The target is the dihydrolipoamide acyltransferase component of the branched-chain alpha-keto acid dehydrogenase complex from Pseudonocardia.

Target sequence, possibly a single domain: MSTDIVMPQLGLTMETGILTGWLVQEGATVAQDDPVAEISTDKVEHELVAPADGVITILRPADDEAELPVGTVLARLN

Starting nanobody, numbered sequentially along the chain: QVQLVESGGGLVQAGGSLRLSCAASGITRPIAIMAWYRQDPGKQRALVARIYESGITKYDDSVKGRFTISRDNAKNTVHLQMNSLKPEDTAVYYCNARLLGSSRDYWGQGTQVTVSS

A model of the two together, with the target as the first chain:
């Protein structure tokens, strides 16, 4: 069973966010609620946590020039 | 044992410059984030500047254009170049780091910066 880690909607009007950094390495085993990445919007920096236990596959690099729509898959947990 | 040691603080006249340095030792994994915080008497520590392993930086609005954070991943060091210093920049500055795969923050002992008018 796999679980996607996506760009969350942090505010009612939020359309995009920026993935500023990964806090874990590719292939790491994580537990639910472990911090995995930092994202930012024009007002908010947010620590993204694992929604479940699993092994992470990172699908996008951190890039402060890439505005990613809400719902964009950033990583997968298997 | 991870340890962070700051240096480069001191007394400087307004308009002057200082360069803070922080060396990390005992590092067993790449450092995901290095940062500088400041603490005023009676207040909580506040973010001044942050740099991610990717090279992405973030700055508090009050220091944009005057301070530059940089890191040397080979030496596990972070620097804060502080230009156009003002008396309100006076504080204790702390180095902060988080390693990849860890939720634990590490902190230095702090270095005093004093800007005289």
């Amino acid at each position: 069973m796999s679980t996607d880690i996506v760009m969350p909607q942090l505010g009612l009007t939020m359309e995009t966010g920026i993935l500023t950094g990964w806090l874990v390495q590719e292939g790491a085993t994580v537990a639910q609620d472990d911090p995995v990445a930092e994202i930012s919007t024009d007002k908010v920096e947010h620590e993204l946590v694992a929604p479940a236990d699993g092994v992470i596959t990172i699908l996008r690099p951190a890039d402060d020039e890439a505005e990613l729509p809400v719902g964009t898959v950033l990583a997968r947990l298997n | 044992q991870v340890q962070l040691v700051e240096s480069g603080g001191g007394l400087v006249q307004a308009g002057g410059s200082l360069r803070l340095s922080c060396a990390a030792s005992g590092i067993t994994r790449p450092i995901a984030i290095m940062a500088w915080y400041r603490q005023d008497p009676g207040k909580q520590r506040a973010l001044v500047a942050r740099i991610y392993e990717s090279g992405i930086t973030k700055y508090d609005d009050s220091v944009k254009g005057r301070f530059t954070i940089s890191r040397d991943n080979a030496k596990n060091t972070v620097h804060l170049q502080m230009n156009s210093l003002k008396p309100e920049d006076t504080a204790v500055y702390y180095c902060n780091a988080r390693l990849l795969g860890s939720s634990r923050d590490y902190w230095g002992q702090g270095t005093q910066v004093t800007v005289s008018s």

All structures and effects on binding described here are computational predictions rather than measurements.

## Candidate 1: position 33

The change p.Ile33Thr, in the nanobody's CDR1, is predicted to weaken binding greatly. Ile33 rests against target Leu23, and with threonine there is no longer a reliable pose for the complex. A smaller, more polar side chain probably covers that leucine poorly, so the starting design is kept.

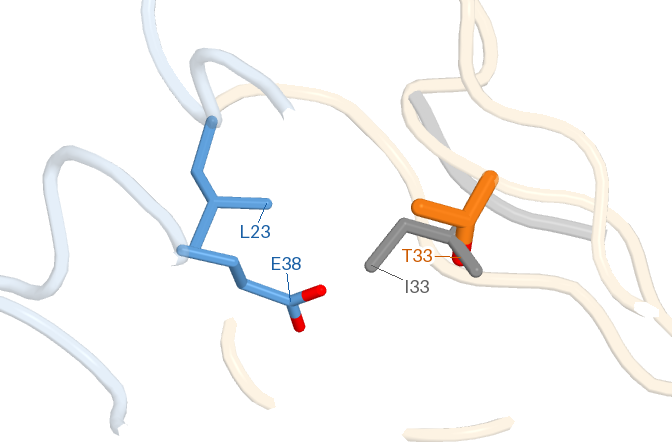
The p.Ile33Thr site, with the old side chain in gray, the new one in orange and target Leu23 and Glu38 in blue. Each close-up shows one of several predicted models, with close polar atoms joined by dashes; the text goes by what most predictions agree on, which may be fewer bonds.

## Candidate 2: position 100

With p.Leu100Phe in CDR3, the modelled interaction gets much stronger. Leucine lies against target Leu23, Val24 and Gln25, and phenylalanine meets the same residues. Since the partners are unchanged, the gain may come from a better fit of the ring to this largely nonpolar patch. This becomes the best design so far.

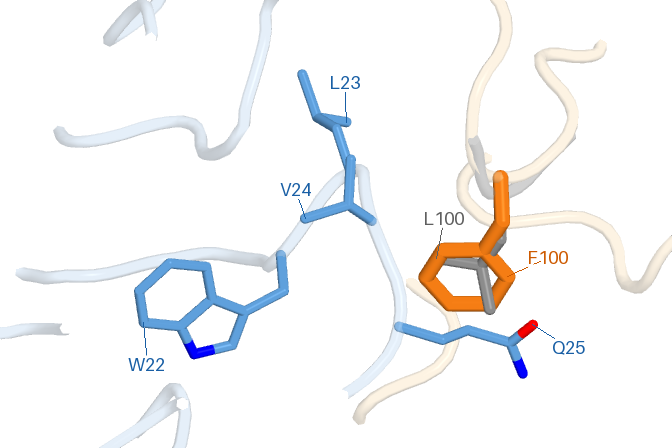
The change p.Leu100Phe beside target Trp22, Leu23, Val24 and Gln25.

## Candidate 3: positions 52, 100 and 103

Combining p.Tyr52Asp in CDR2 with p.Phe100Met and p.Ser103Gly in CDR3 makes the modelled interaction far weaker. The new contacts are uncertain, but the old ones suggest a cause. Binder Tyr52 covers target Thr20, Gly21 and Glu38 and hydrogen-bonds to that glutamate, so aspartate would remove the ring and bring like charges together. Binder Phe100 is also an interface residue, whereas Ser103 has no consistent partner in this design. The effects cannot be separated, and none of the changes is kept.

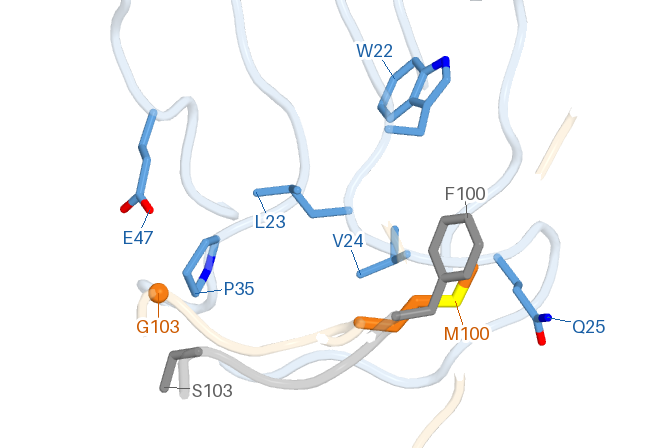
The changes p.Phe100Met and p.Ser103Gly, with target Trp22 to Gln25, Pro35 and Glu47.

## Candidate 4: positions 30 and 54

The pair p.Pro30His in CDR1 and p.Ser54Leu in CDR2 is predicted to weaken binding sharply and is dropped. Binder Pro30 only grazes target Gln25, and Ser54 sits just within reach of target Thr20 and Ala62. Such light contacts do not explain why the candidate has no dependable pose. Proline may help shape its loop, or the larger side chains may be hard to accommodate.

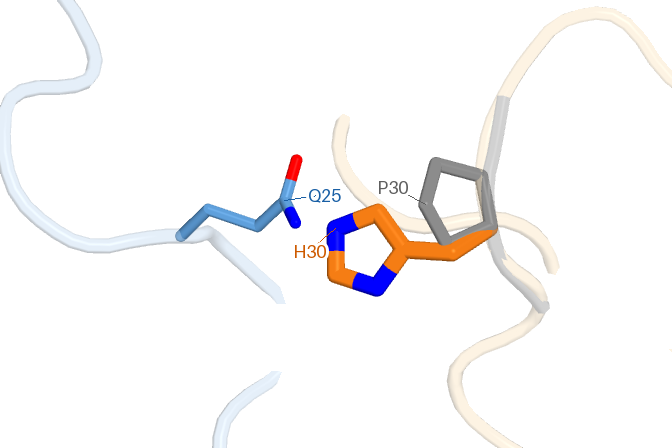
The change p.Pro30His near target Gln25, overlaid on the earlier design's pose.

## Candidate 5: positions 33, 100 and 103

Here p.Ile33Leu, p.Phe100Asn and p.Ser103Phe come together, and the modelled interaction gets much weaker. Binder Ile33 and Phe100 both lean on target Leu23, so reshaping one and making the other polar could undo a shared hydrophobic contact. Position 103 meanwhile gains bulk where serine has no steady partner. Without a trustworthy structure, this remains an inference. Candidate 2 is still the best design so far.

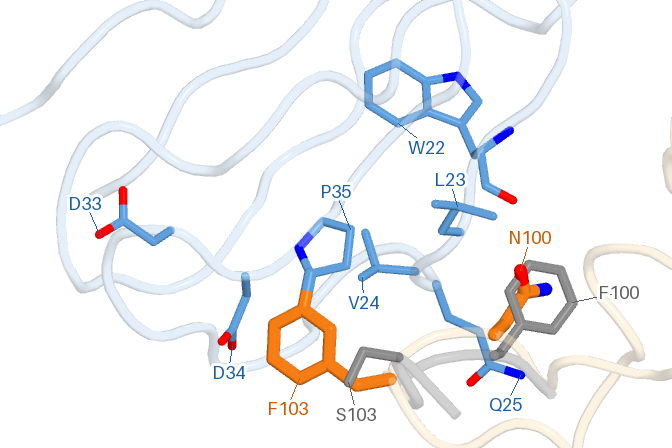
The changes p.Phe100Asn and p.Ser103Phe, with target Trp22 to Gln25 and Asp33 to Pro35.

## Candidate 6: positions 30, 52 and 98

Predicted binding is far weaker with p.Pro30Glu, p.Tyr52Lys and p.Arg98Leu, one in each CDR. Leucine cannot reproduce the salt bridge from binder Arg98 to target Glu47, and lysine lacks the flat face that Tyr52 lays over target Thr20 and Gly21. Glutamate at binder position 30 also adds negative charge near an acidic protein. Any of these could explain the loss of a defined pose, and all are discarded.

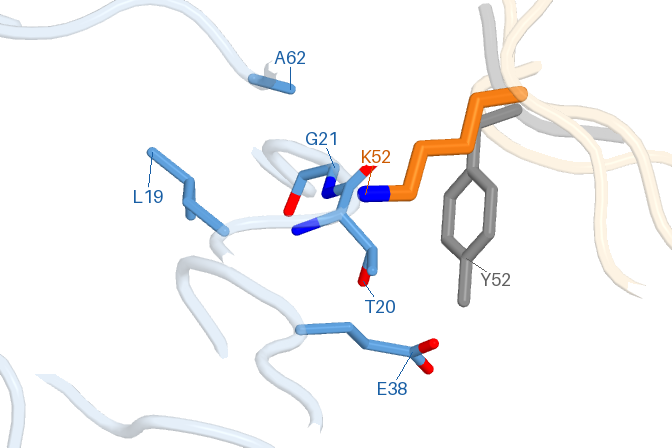
The change p.Tyr52Lys superimposed on the earlier pose, near target Thr20, Gly21 and Glu38.

## Candidate 7: positions 52 and 100

Together, p.Tyr52Arg and p.Phe100Ile are predicted to weaken binding greatly. Arginine could in principle pair with target Glu38, the tyrosine's hydrogen-bond partner, but no reliable complex emerges. Charge may be a poor substitute for ring packing, or beta-branched isoleucine may fit target Leu23 to Gln25 less well than phenylalanine. Neither change goes forward.

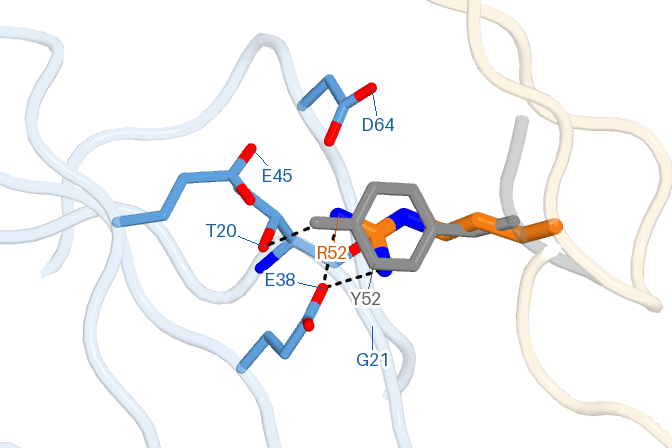
The change p.Tyr52Arg among target Thr20, Gly21, Glu38, Glu45 and Asp64.

## Candidate 8: positions 54, 56 and 101

With p.Ser54Leu and p.Ile56Trp in CDR2 and p.Gly101Met in CDR3, the modelled interaction gets far weaker. Binder Ile56 nestles against target Thr20, Ala62, Asp63 and Asp64, with Ser54 at the edge of that patch, while binder Gly101 makes a main-chain hydrogen bond with target Leu23. Every replacement is larger, so crowding is plausible, although the new pose is too uncertain to show it. The set is rejected.

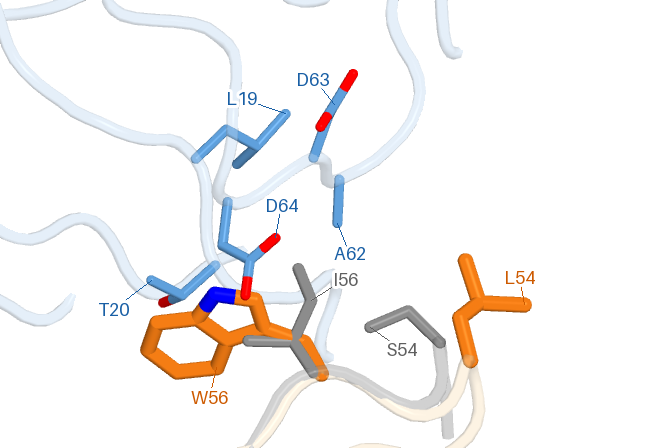
The changes p.Ile56Trp and p.Ser54Leu placed on the earlier pose, beside target Thr20 and Ala62 to Asp64.

## Candidate 9: positions 32, 54 and 100

The combination of p.Ala32Ser, p.Ser54Val and p.Phe100Tyr is predicted to weaken binding substantially, and it is not kept. The contacts say little about why. In CDR1, serine brushes target Trp22 and Leu23 just as alanine does. Valine stays near target Ala62 but loses a faint contact with Thr20, and tyrosine keeps the phenylalanine's partners. One possibility is that the new hydroxyls are costly to bury near target Leu23.

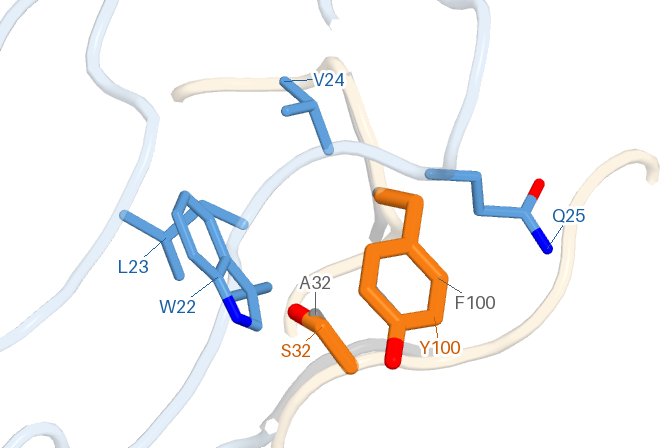
The changes p.Phe100Tyr and p.Ala32Ser around target Trp22 to Gln25.

## Candidate 10: position 54

On its own, p.Ser54Arg leaves the modelled interaction about the same. Where serine skims target Thr20 and Ala62, arginine donates a hydrogen bond to the Ala62 backbone. The position can therefore take a long side chain, but the bond may only repay the cost of ordering and desolvating it. Serine stays.

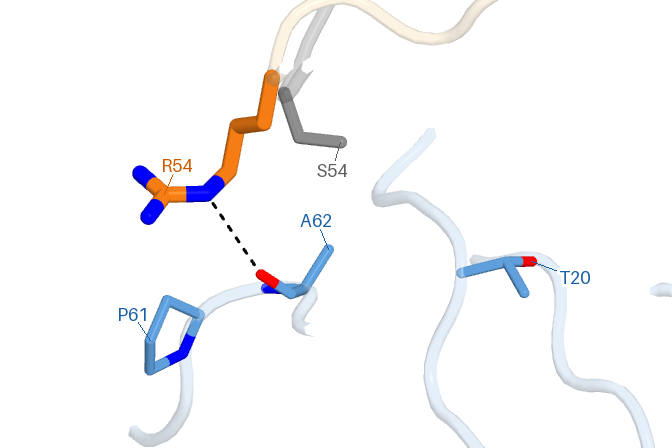
The change p.Ser54Arg with target Thr20, Pro61 and Ala62.

## Candidate 11: positions 100 and 101

The adjacent changes p.Phe100Met and p.Gly101Asn are predicted to strengthen binding. Methionine, flexible and nonpolar, maintains the packing against target Leu23, Val24 and Gln25. Asparagine preserves the main-chain bond to target Leu23, touches Val24 and adds hydrogen bonds to both the backbone and side chain of Gln25. Either residue could supply the gain, and this candidate cannot distinguish them. Both enter the best design so far.

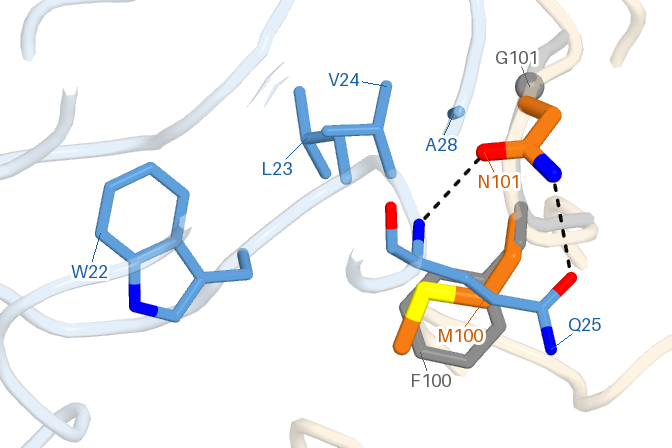
The changes p.Phe100Met and p.Gly101Asn against target Trp22 to Gln25 and Ala28.

## Candidate 12: positions 33, 50 and 54

Introducing p.Ile33Asn, p.Arg50Tyr and p.Ser54Gln makes the modelled interaction much weaker. In CDR2, Arg50 forms salt bridges with target Glu38 and Glu45, which neutral tyrosine cannot do, and asparagine replaces a hydrophobic partner of target Leu23 with an amide. These seem likelier causes than the glutamine, given that position 54 tolerates arginine, but there is no dependable pose to inspect. Candidate 11 is retained.

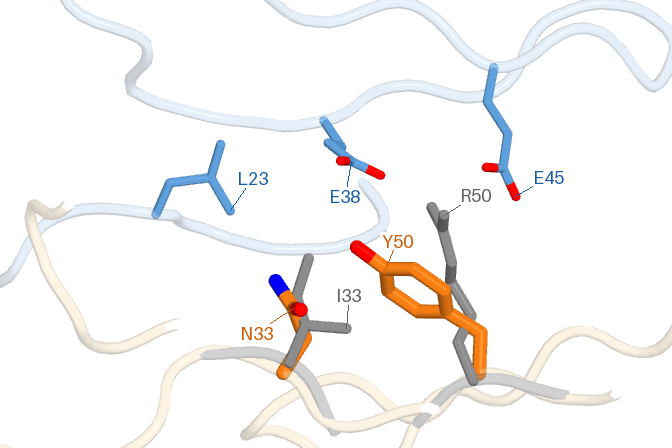
The changes p.Ile33Asn and p.Arg50Tyr overlaid on the earlier pose, with target Leu23, Glu38 and Glu45.

## Candidate 13: positions 57, 58 and 104

With p.Thr57Ala and p.Lys58Arg in CDR2 and p.Arg104Glu in CDR3, the modelled interaction gets stronger. Lys58 hydrogen-bonds to target Ser40 and lies along Glu45. Arginine gives up the serine but keeps the packing and forms salt bridges with target Glu45 and Asp64, a job that suits its broad guanidinium group. Nearby, binder Arg50 loses its bridge to Glu45, and binder Ser54 gains a hydrogen bond to the backbone of target Thr20.

Positions 57 and 104 have no consistent target contact before or after. That makes Arg58 an appealing explanation, though its effect is not isolated. All three changes are carried forward.

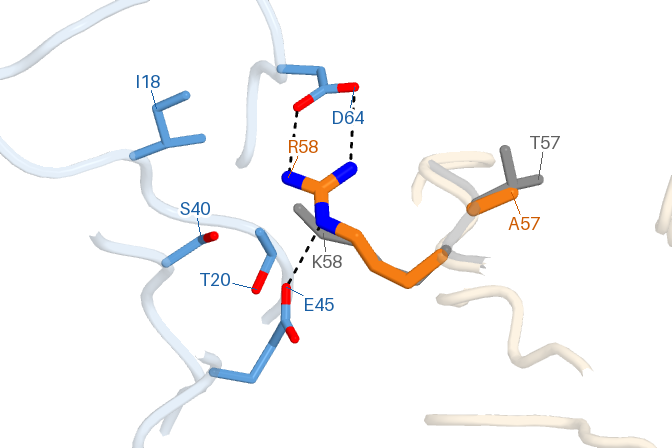
The changes p.Lys58Arg and p.Thr57Ala, with target Ile18, Thr20, Ser40, Glu45 and Asp64.

## Candidate 14: positions 32, 56 and 101

A large drop in predicted binding follows p.Ala32Asp, p.Ile56Leu and p.Asn101His. Binder Ala32 by now sits against target Leu23, an unfavorable neighbor for a carboxylate. Leucine alters the shape presented to target Thr20 and Ala62 to Asp64, and histidine may not match the asparagine's bonds to target Gln25. The nanobody cannot be placed with confidence, so the cause stays open and the changes are dropped.

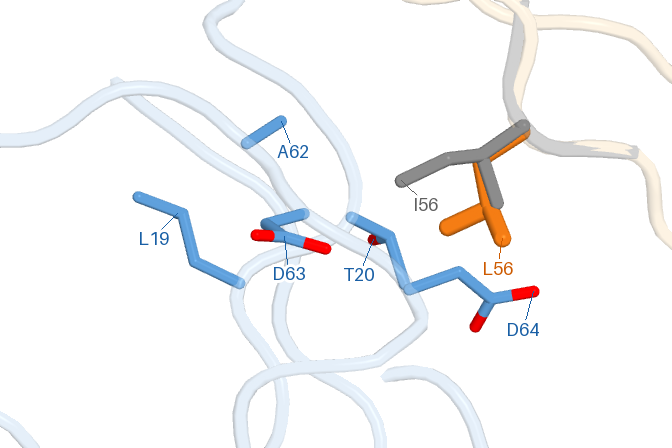
The change p.Ile56Leu set on the earlier pose, near target Thr20 and Ala62 to Asp64.

## Candidate 15: positions 52, 56 and 98

The set p.Tyr52Arg, p.Ile56Val and p.Arg98Ala is predicted to weaken binding severely. It removes the ring over target Thr20 and Gly21, shortens the side chain against the target's Ala62 to Asp64 loop and takes away the charge paired with target Glu47. Disturbing so much at once probably explains why no clear pose remains. Candidate 13 stays the best design so far.

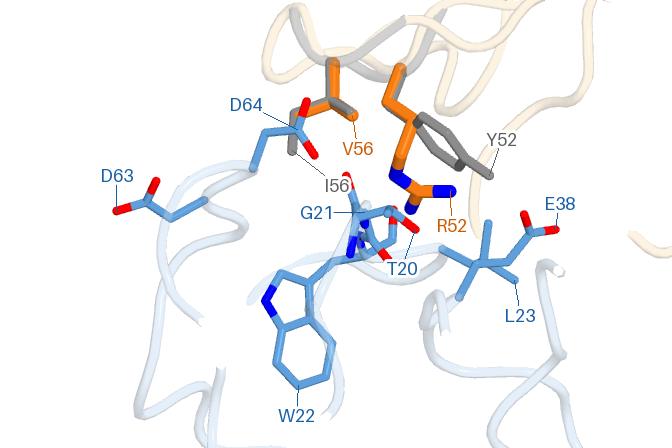
The changes p.Tyr52Arg and p.Ile56Val superimposed on the earlier pose, with target Thr20 to Leu23, Glu38, Asp63 and Asp64.

## Candidate 16: positions 100 and 101

When p.Met100Leu and p.Asn101Gly restore the starting residues at these positions, the modelled interaction gets much weaker. Leucine still meets target Leu23 to Gln25, and glycine keeps the main-chain bond to Leu23. Target Gln25, however, loses both its hydrogen bonds to asparagine and its packing with binder Pro30. This pair alone cannot tell us whether those losses or the fit of leucine matter more. Neither reversion is kept.

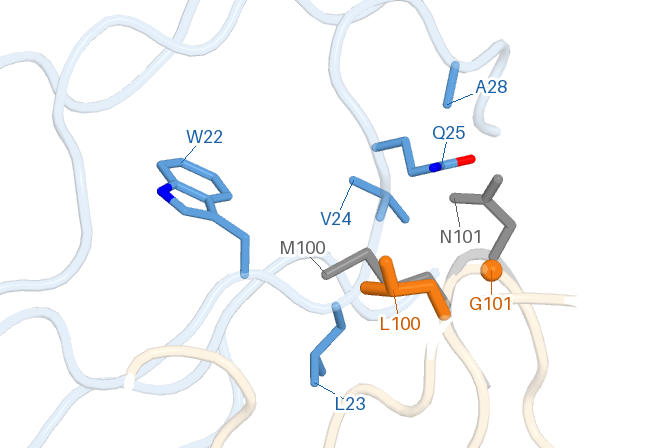
The changes p.Met100Leu and p.Asn101Gly beside target Trp22 to Gln25 and Ala28.

## Candidate 17: positions 52 and 98

Pairing p.Tyr52Phe with p.Arg98Gln is predicted to weaken binding greatly. Phenylalanine keeps the ring but lacks the hydroxyl that bonds to target Glu38, and glutamine is polar but cannot form a salt bridge with target Glu47. Even these modest changes leave the pose uncertain, suggesting that at least one of the glutamate contacts is important. Tyrosine and arginine remain.

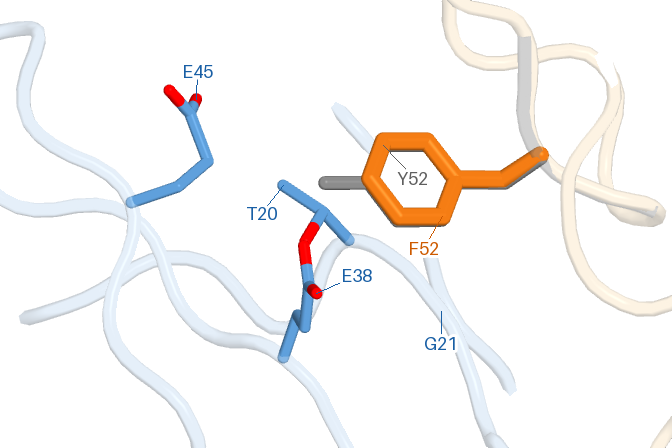
The change p.Tyr52Phe overlaid on the earlier pose, with target Thr20, Gly21, Glu38 and Glu45.

## Candidate 18: positions 29, 30 and 58

With p.Arg29Pro and p.Pro30Leu in CDR1 and p.Arg58His in CDR2, the modelled interaction gets far weaker. The CDR1 contacts with target Gln25 persist, light at position 29 and closer at 30. Histidine touches target Thr20 and Glu45 and hydrogen-bonds to the latter, but the Arg58 salt bridges to Glu45 and Asp64 are gone, although binder Arg50 regains its bridge to Glu45. A shorter, mostly neutral side chain probably suits this acidic patch less well, and moving the proline could also strain CDR1. The candidate is set aside.

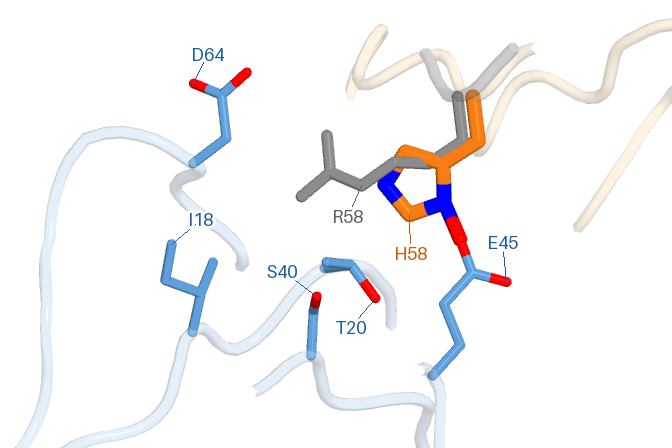
The change p.Arg58His among target Ile18, Thr20, Ser40, Glu45 and Asp64.

## Candidate 19: position 101

Made alone, p.Asn101Gly leaves predicted binding essentially unchanged, and asparagine is retained. The hydrogen bonds to target Gln25 disappear while the main-chain bond to target Leu23 survives, so the asparagine's extra bonds appear to add little. This design differs from candidate 16 only in having methionine rather than leucine at position 100, which points to leucine as the cause of that drop. It also suggests that methionine supplies the gain in candidate 11.

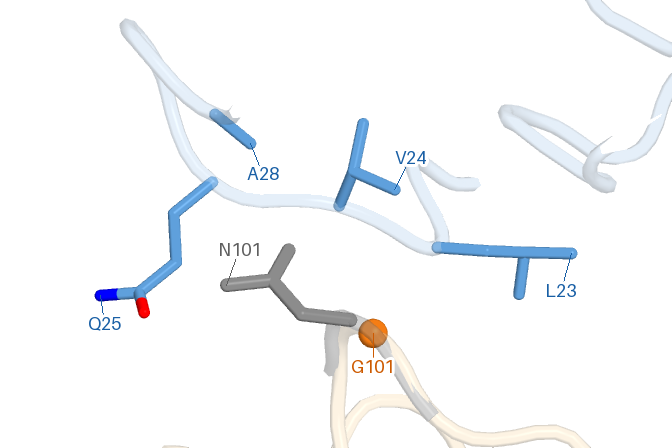
The change p.Asn101Gly with target Leu23, Val24, Gln25 and Ala28.

## The resulting design

Candidate 13 is the best overall, with a confidently modelled interface and much stronger predicted binding than the starting nanobody. Relative to the start, it carries p.Thr57Ala, p.Lys58Arg, p.Leu100Met, p.Gly101Asn and p.Arg104Glu.

Its sequence: QVQLVESGGGLVQAGGSLRLSCAASGITRPIAIMAWYRQDPGKQRALVARIYESGIARYDDSVKGRFTISRDNAKNTVHLQMNSLKPEDTAVYYCNARLMNSSEDYWGQGTQVTVSS

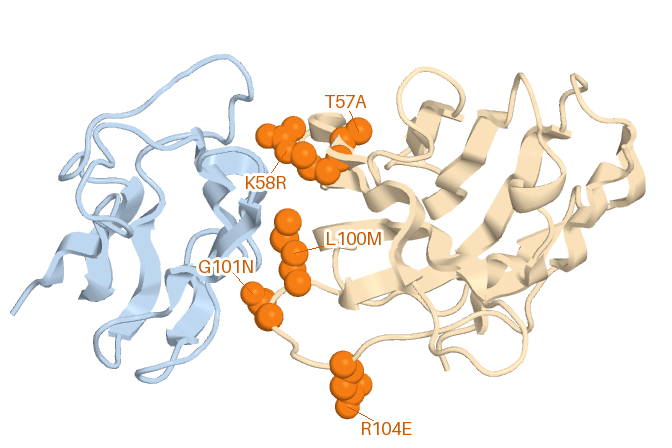
The whole complex, with the target in pale blue, the nanobody in pale orange and side chains that differ from the start as orange spheres.

## What this target wants from a binder

The predictions favor nonpolar cover for target Leu23 to Gln25. The clearest evidence is for isoleucine over threonine at binder position 33, and for methionine or phenylalanine over leucine at 100. Binder Pro30 and Ala32 complete this patch, while position 101 makes its main-chain bond with either glycine or asparagine.

Toward the target's acidic residues, the favored design presents Arg50 to Glu38, Arg58 to Glu45 and Asp64, and Arg98 to Glu47. Binder Tyr52 offers both a ring and a hydroxyl around target Thr20, Gly21 and Glu38, and binder Ile56 fits against the target's Ala62 to Asp64 loop. These positions are only changed in combination, so their individual importance is less certain.

The predictions argue against polar or charged replacements beside target Leu23, and against combinations that remove those arginines, replace Tyr52 or reshape Ile56. Extra hydrogen bonds, as at binder positions 54 and 101, do not by themselves ensure a stronger modelled interaction.